Side-chain choices in a minibinder against a VOC domain-containing protein

The binding site on this VOC domain-containing protein posed a problem of mixed chemistry. Aromatic and aliphatic side chains lay among lysines and glutamates, so a binder had to cover nonpolar surface without stripping water from charges that it could not pair.

Target sequence: MHKSKLAGFIIDCQTPDLEGSAKFWGAALGMKTETFPGEAGKKYIKLQSPVTQLYIEVQTVTHPSRVHLDIETDDIEAEVARLQQLGAKEVERIKTWVIMEAPTGHRFCVVQAEPGSTFDETANRWQE

Starting minibinder, 79 residues: SREERIRALERELAYARRVFEEAARNYDAAARRYNENQAQGGGGPDAEEIDIEDYYAEKQVVMYWRWVTRTERLLAEAQ

Predicted structure:
């Protein structure tokens, strides 16, 4: 048995202008922006989602703009296998961060679950 | 009880902050090494390791900051 859940949404913006991108999406969605401290603040800006369990973040990318989902799990290998059984394919992996492609053509990420009680309380439980 | 939940969230937040601060220091170090290599034009015998360490440290900082901010929000909601 392993667990997974939708963790959040990442707005991938094909532009070097992180602050302008976050300003637009924050204004469009009525969400305040929140910077990450330190070096991460140069690459990501968080939008204050009204749903505590789900993050929404803006990042700048070099590929065509899209929105992708992050799925978080306590067992990367079990979740990747489950998603492969559903028709997804693994595209790339760095340690515990996996990029997959859905049979619908959408790229998404499978990531290690955040520590803490929220994941255990809200995650789906899967039998293997 | 509400008070037990507040105390648990306070303990979790304190721990999350310590973990985040260590990850942030690690990422600052990895990012400096990455920037130094880029200033030399990139490449070299350590280039792949430098790229992987920068990338991984970044993802860890992001994950731990999400944990800190979510815990802060949950604590505010419990009070």
């Amino acid at each position: 048995m392993h667990k997974s859940k939708l963790a959040g949404f990442i707005i991938d913006c094909q532009t070097p202008d992180l602050e302008g991108s976050a300003k637009f999406w924050g204004a469009a969605l009525g969400m305040k922006t929140e910077t990450f401290p330190g070096e991460a603040g140069k690459k990501y800006i968080k939008l204050q989602s009204p749903v505590t369990q789900l993050y929404i973040e803006v990042q700048t990318v070099t590929h065509p703009s899209r929105v992708h989902l992050d799925i978080e799990t306590d067992d990367i290998e079990a979740e990747v296998a489950r998603l492969q059984q559903l028709g997804a394919k693994e595209v790339e992996r760095i340690k515990t961060w996996v990029i997959m492609e859905a049979p619908t053509g959408h790229r998404f990420c499978v990531v290690q679950a955040e520590p803490g009680s929220t994941f255990d309380e809200t995650a789906n439980r899967w039998q293997e | 009880s509400r008070e037990e939940r507040i105390r648990a969230l306070e303990r979790e937040l304190a721990y999350a902050r310590r973990v985040f601060e260590e990850a942030a220091r690690n990422y600052d170090a990895a990012a400096r090494r990455y920037n130094e290599n880029q200033a030399q034009g990139g490449g070299g015998p350590d280039a792949e390791e430098i790229d992987i360490e920068d990338y991984y440290a970044e993802k860890q900082v992001v994950m731990y900051w999400r944990w800190v901010t979510r815990t802060e929000r949950l604590l505010a909601e419990a009070q």

The binder's second helix supplied most of the interface, reaching from target Ile94 and Trp97, past Phe36 and Tyr44, to the loops bearing Thr52 and Pro115. Its first helix rested against target Pro37, Glu39 and Ala40. Each candidate was made from, and compared with, the best design up to that point, called the parent. All structures and binding effects described here were computed, and only experiments could confirm them.

1. Changing Tyr55 to Met together with Val61 to Ile left the predicted stability of the complex about the same. Methionine lay against target Ile94 as tyrosine had, suggesting that this contact did not require a ring. Position 61 stayed peripheral, with isoleucine grazing target Pro37 as well as Ala40. Binder Tyr56 gained contacts while the first helix lost some, and the parent was kept.

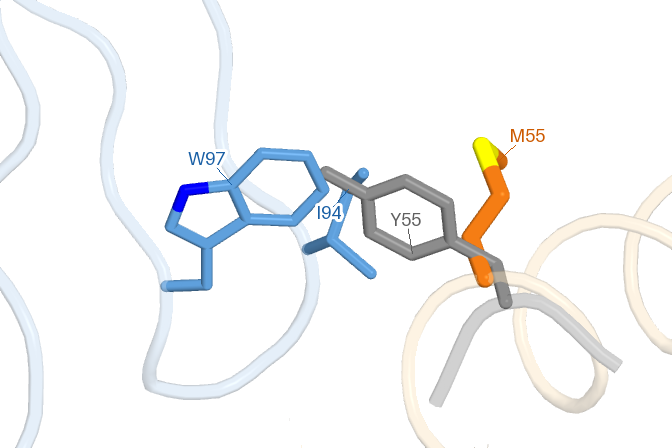
Binder Tyr55 to Met near target Ile94 and Trp97, with the old side chain gray, the new one orange and target residues blue. In every panel, a dashed line is a polar contact in that particular model; the discussion ignores those that don't recur across predictions.

2. Glu58 to Tyr, combined with Thr69 to Asn, was predicted to destabilize the complex. In the parent, Glu58 formed a salt bridge with target Lys43 and a hydrogen bond with target Tyr44, while Thr69 hydrogen-bonded to target Lys46. The candidate could not be placed reliably on the target, so its contacts were unknown, and this comparison alone could not divide the blame. Both changes were discarded.

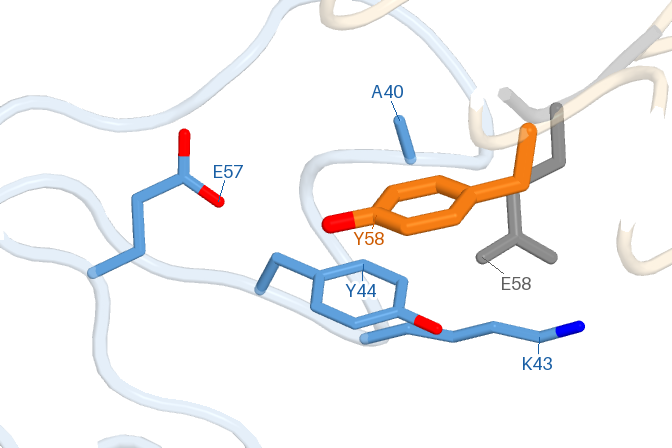
Binder Glu58 to Tyr, with target Ala40, Lys43, Tyr44 and Glu57.

3. Glu77 to Thr had no appreciable effect on predicted stability. The glutamate, near the end of the second helix, had hydrogen-bonded to target Thr52, whereas the shorter threonine found no lasting partner. Either that bond was worth little, or a new one between binder Tyr56 and target Thr96 compensated. Glu77 stayed.

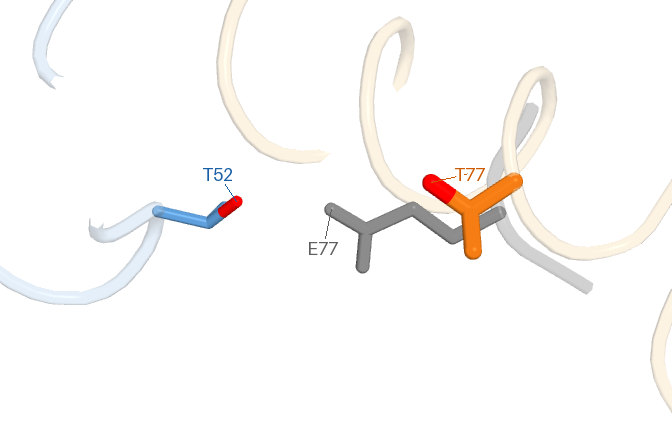
Binder Glu77 to Thr beside target Thr52.

4. With Phe20 changed to Ile, the modelled complex was about as stable as before. Both side chains reached from the first helix to target Pro37, whose nonpolar ring can accept aromatic or aliphatic neighbors. Binder Asp28 and Val61 gained contacts nearby, while Thr69 lost its hydrogen bond to target Lys46. The change was not adopted.

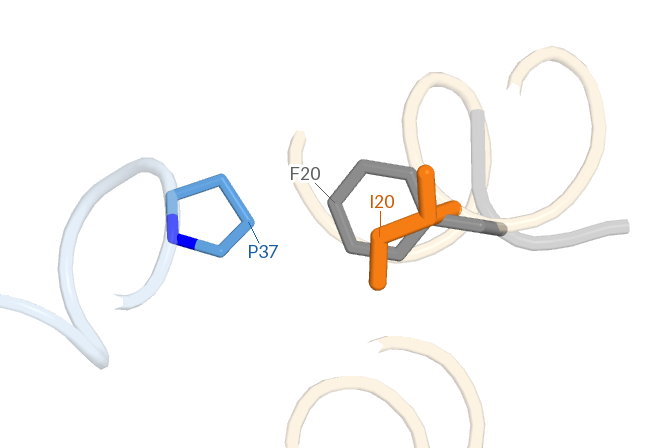
Binder Phe20 to Ile beside target Pro37.

5. Trp65 to Tyr was predicted neither to stabilize nor to destabilize the complex. Tyrosine preserved the packing against target Phe36 and Pro37, and also met target Glu34 and hydrogen-bonded to it. An exposed hydrogen bond largely replaces bonds to water, which may explain why it brought no advantage. The parent kept its tryptophan.

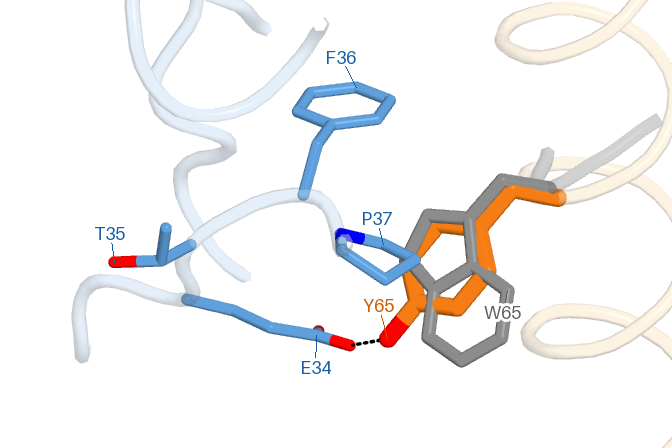
Binder Trp65 to Tyr, with target Glu34, Thr35, Phe36 and Pro37.

6. A candidate carrying Gln60 to Glu and Met63 to Phe roughly matched the parent in computed stability. Neither residue at position 60 engaged the target consistently. Met63 had only brushed target Gln112 and Glu114, whereas phenylalanine settled against both and against Ala113. However, binder Trp67 lost its hydrogen bond to the backbone of target Pro115, and binder Arg70 its salt bridge to target Glu114, possibly cancelling the gain. Neither change was kept.

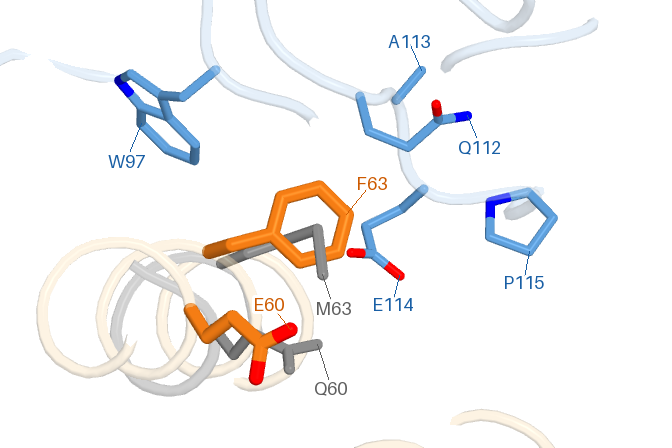
Binder Met63 to Phe and Gln60 to Glu, with target Trp97 and Gln112 through Pro115.

7. Glu58 to Tyr, made alone, was predicted to destabilize the complex and was rejected. Again no trustworthy bound arrangement emerged, but the result showed that this change was unfavorable even with binder Thr69 intact. A carboxylate can pair with target Lys43 while accepting a hydrogen bond from target Tyr44. The bulky, neutral tyrosine presumably could not fill that double role.

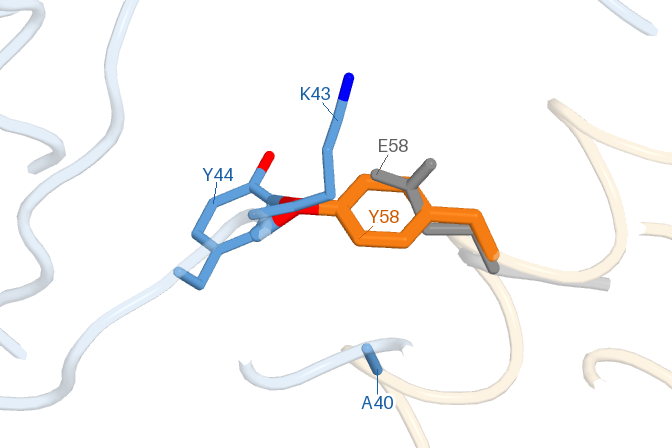
Binder Glu58 to Tyr, with target Ala40, Lys43 and Tyr44.

8. Together, Ala31 to Val and Tyr56 to Trp were predicted to stabilize the complex. On the first helix, valine touched target Glu39 just as alanine had. On the second, tryptophan kept the contact with target Lys95 and extended it to Thr96. Broader coverage of this loop by the indole was a plausible cause, although neither change was tested alone. This candidate became the parent.

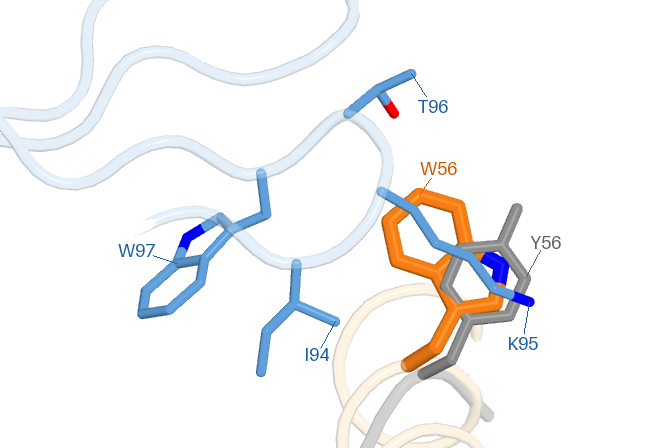
Binder Tyr56 to Trp, with target Ile94, Lys95, Thr96 and Trp97.

9. Binder Tyr55 to Arg produced a large predicted stabilization. Tyrosine had rested on target Ile94 and Trp97. Arginine still leaned on Ile94 but also formed a salt bridge with target Glu92, so its hydrocarbon stem and charged tip appeared to suit a nonpolar patch beside an acid. Binder Trp56 gained contact with target Trp97, while binder Lys59 gave up a hydrogen bond to target Tyr44. Arg55 was carried forward.

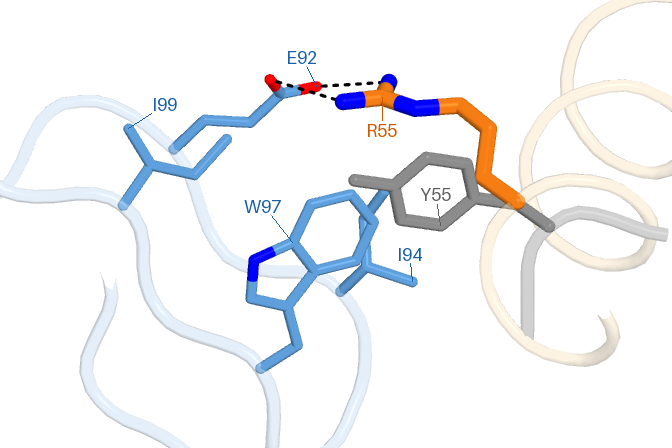
Binder Tyr55 to Arg, with target Glu92, Ile94, Trp97 and Ile99.

10. Pairing Val62 to Ile with Trp67 to Leu made little difference to predicted stability. Isoleucine sat against target Phe36 and Tyr44, like valine. Leu67 met target Glu114 in place of tryptophan's packing and backbone hydrogen bond at target Pro115. Both changes may have been harmless, or their effects may have offset each other. The parent was retained.

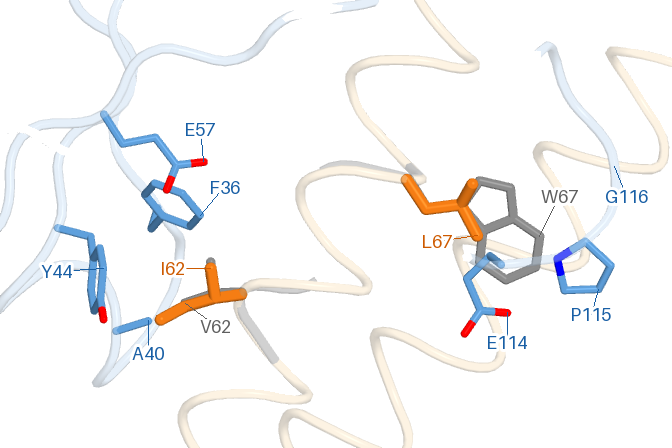
Binder Val62 to Ile and Trp67 to Leu, with target residues including Phe36, Tyr44, Glu114 and Pro115.

11. Shortening Glu53 to Asp was essentially neutral in the prediction. Glutamate had formed a salt bridge with target Lys95, which aspartate, one methylene shorter, did not maintain. Binder Arg66 also lost contacts. The bridge to this loop lysine therefore seemed dispensable, perhaps because water screened the charges. Glu53 remained.

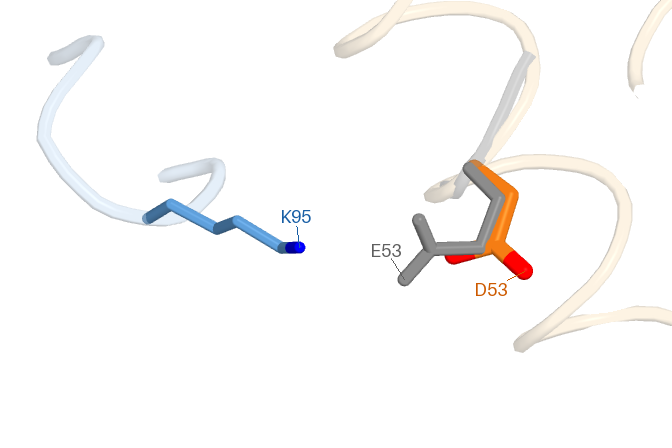
Binder Glu53 to Asp beside target Lys95.

12. Predicted stability held roughly level when Ile52 was changed to Ser. Isoleucine had only skimmed target Ile94, and serine did likewise, so there was probably little hydrophobic burial to lose. Binder Arg55 picked up a contact with target Trp97, without evident benefit. The change was set aside.

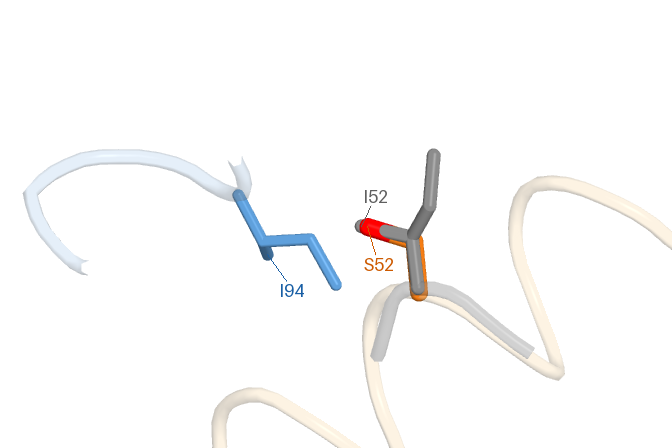
Binder Ile52 to Ser beside target Ile94.

13. Val31 to His gave a complex of similar computed stability. Histidine lay against target Glu39 as valine had, without forming a salt bridge, consistent with a side chain that is often uncharged. Farther away, binder Arg66 lost a salt bridge to target Asp70, and binder Arg73 a hydrogen bond to target Thr52. Valine was kept.

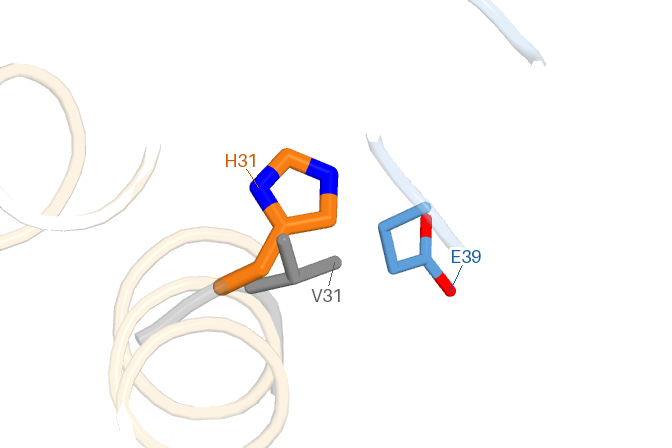
Binder Val31 to His beside target Glu39.

14. Met63 to Arg and Trp67 to Tyr jointly brought no clear shift in predicted stability. Where methionine had made glancing contact, arginine pressed against target Gln112 and hydrogen-bonded to the backbone of Ala113. Tyrosine covered target Pro115 and Gly116 but lacked tryptophan's hydrogen bond to the Pro115 backbone. One bond to this loop had apparently been traded for another, and the parent stood.

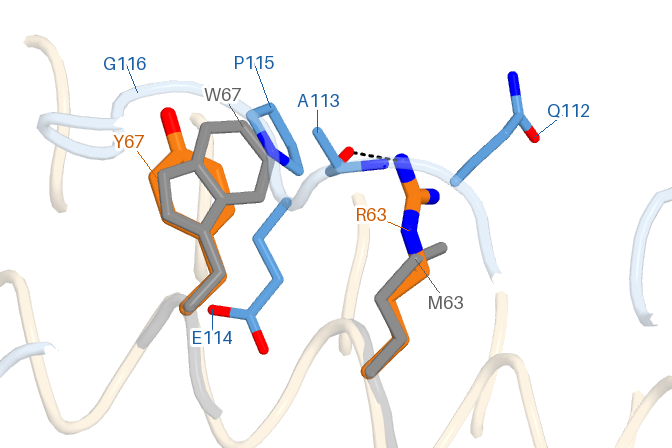
Binder Trp67 to Tyr and Met63 to Arg, with target Gln112 through Gly116.

15. Arg55 to Phe was predicted to destabilize the complex. The ring covered target Ile94 and Trp97 but could not replace the salt bridge to Glu92, and neighboring binder Trp56 lost its own contacts with Ile94 and Trp97. Phenylalanine thus resembled the original tyrosine, supporting the inference that charge pairing, and perhaps room for Trp56, distinguished arginine from the neutral residues tried here. Arg55 was retained.

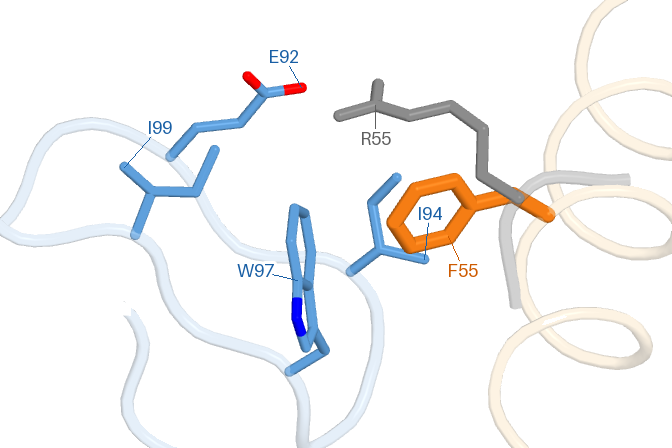
Binder Arg55 to Phe, with target Glu92, Ile94, Trp97 and Ile99.

16. Changing Val62 to Leu stabilized the modelled complex. Leucine had the same partners as valine, target Phe36 and Tyr44, while binder Arg66 lost some interactions with target Tyr55, Glu57 and Asp70, so the contacts alone did not explain the gain. Leucine branches farther from the backbone than valine or isoleucine and favors helices more, and either property might have improved the fit. This candidate became the parent.

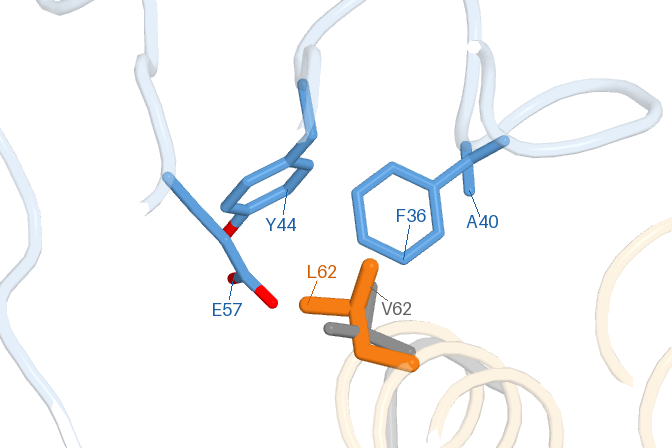
Binder Val62 to Leu, with target Phe36, Ala40, Tyr44 and Glu57.

17. Tyr64 to Leu scarcely altered predicted stability. Tyrosine had rested on target Pro115, which leucine hardly reached. Binder Arg70 gained a hydrogen bond to the backbone of target Thr52 and a contact with target Thr118, while binder Thr69 lost its bond to target Lys46. These shifts may have balanced, and Tyr64 stayed.

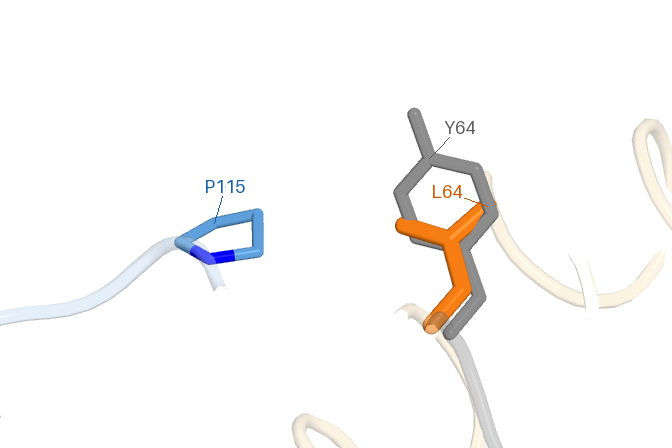
Binder Tyr64 to Leu beside target Pro115.

The best design overall was candidate 16, which differed from the start by Ala31 to Val, Tyr55 to Arg, Tyr56 to Trp and Val62 to Leu. Its complex was predicted to be far more stable than the starting one, and its interface was modelled with confidence.

Final sequence: SREERIRALERELAYARRVFEEAARNYDAAVRRYNENQAQGGGGPDAEEIDIEDRWAEKQVLMYWRWVTRTERLLAEAQ

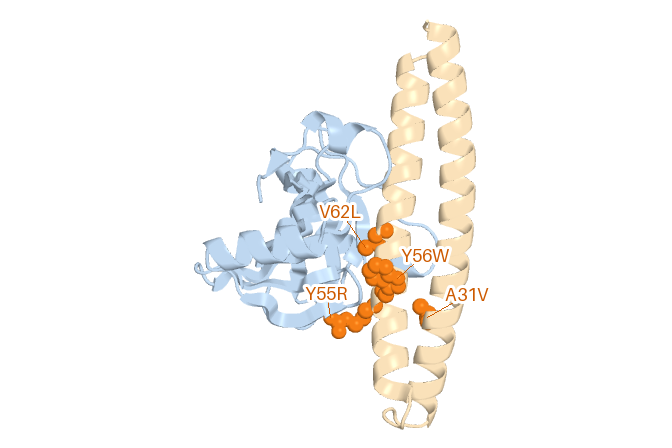
The whole final complex, with the target pale blue, the binder pale orange and side chains that differ from the start as orange spheres.

Taken together, the predictions favored a binder whose second helix combined nonpolar packing with well-placed charges. Position 55 did best with arginine, which could lie along target Ile94 and pair with Glu92. Position 58 favored glutamate over tyrosine opposite target Lys43 and Tyr44, and position 62 favored leucine against target Phe36 and Tyr44. Tryptophan at 56, spread over target Ile94 through Trp97, was favored in combination with valine at 31. Either aromatic residue tried at 65 served to cover target Phe36 and Pro37.

The predictions argued against replacing the charged residues at binder positions 55 and 58 with aromatic rings. They were largely indifferent to the changes tried at binder positions 20, 52, 53 and 77, and to those facing the target's Pro115 loop, where added contacts tended to come with losses. On this surface, they favored matching charge and shape at a few positions over simply accumulating contacts.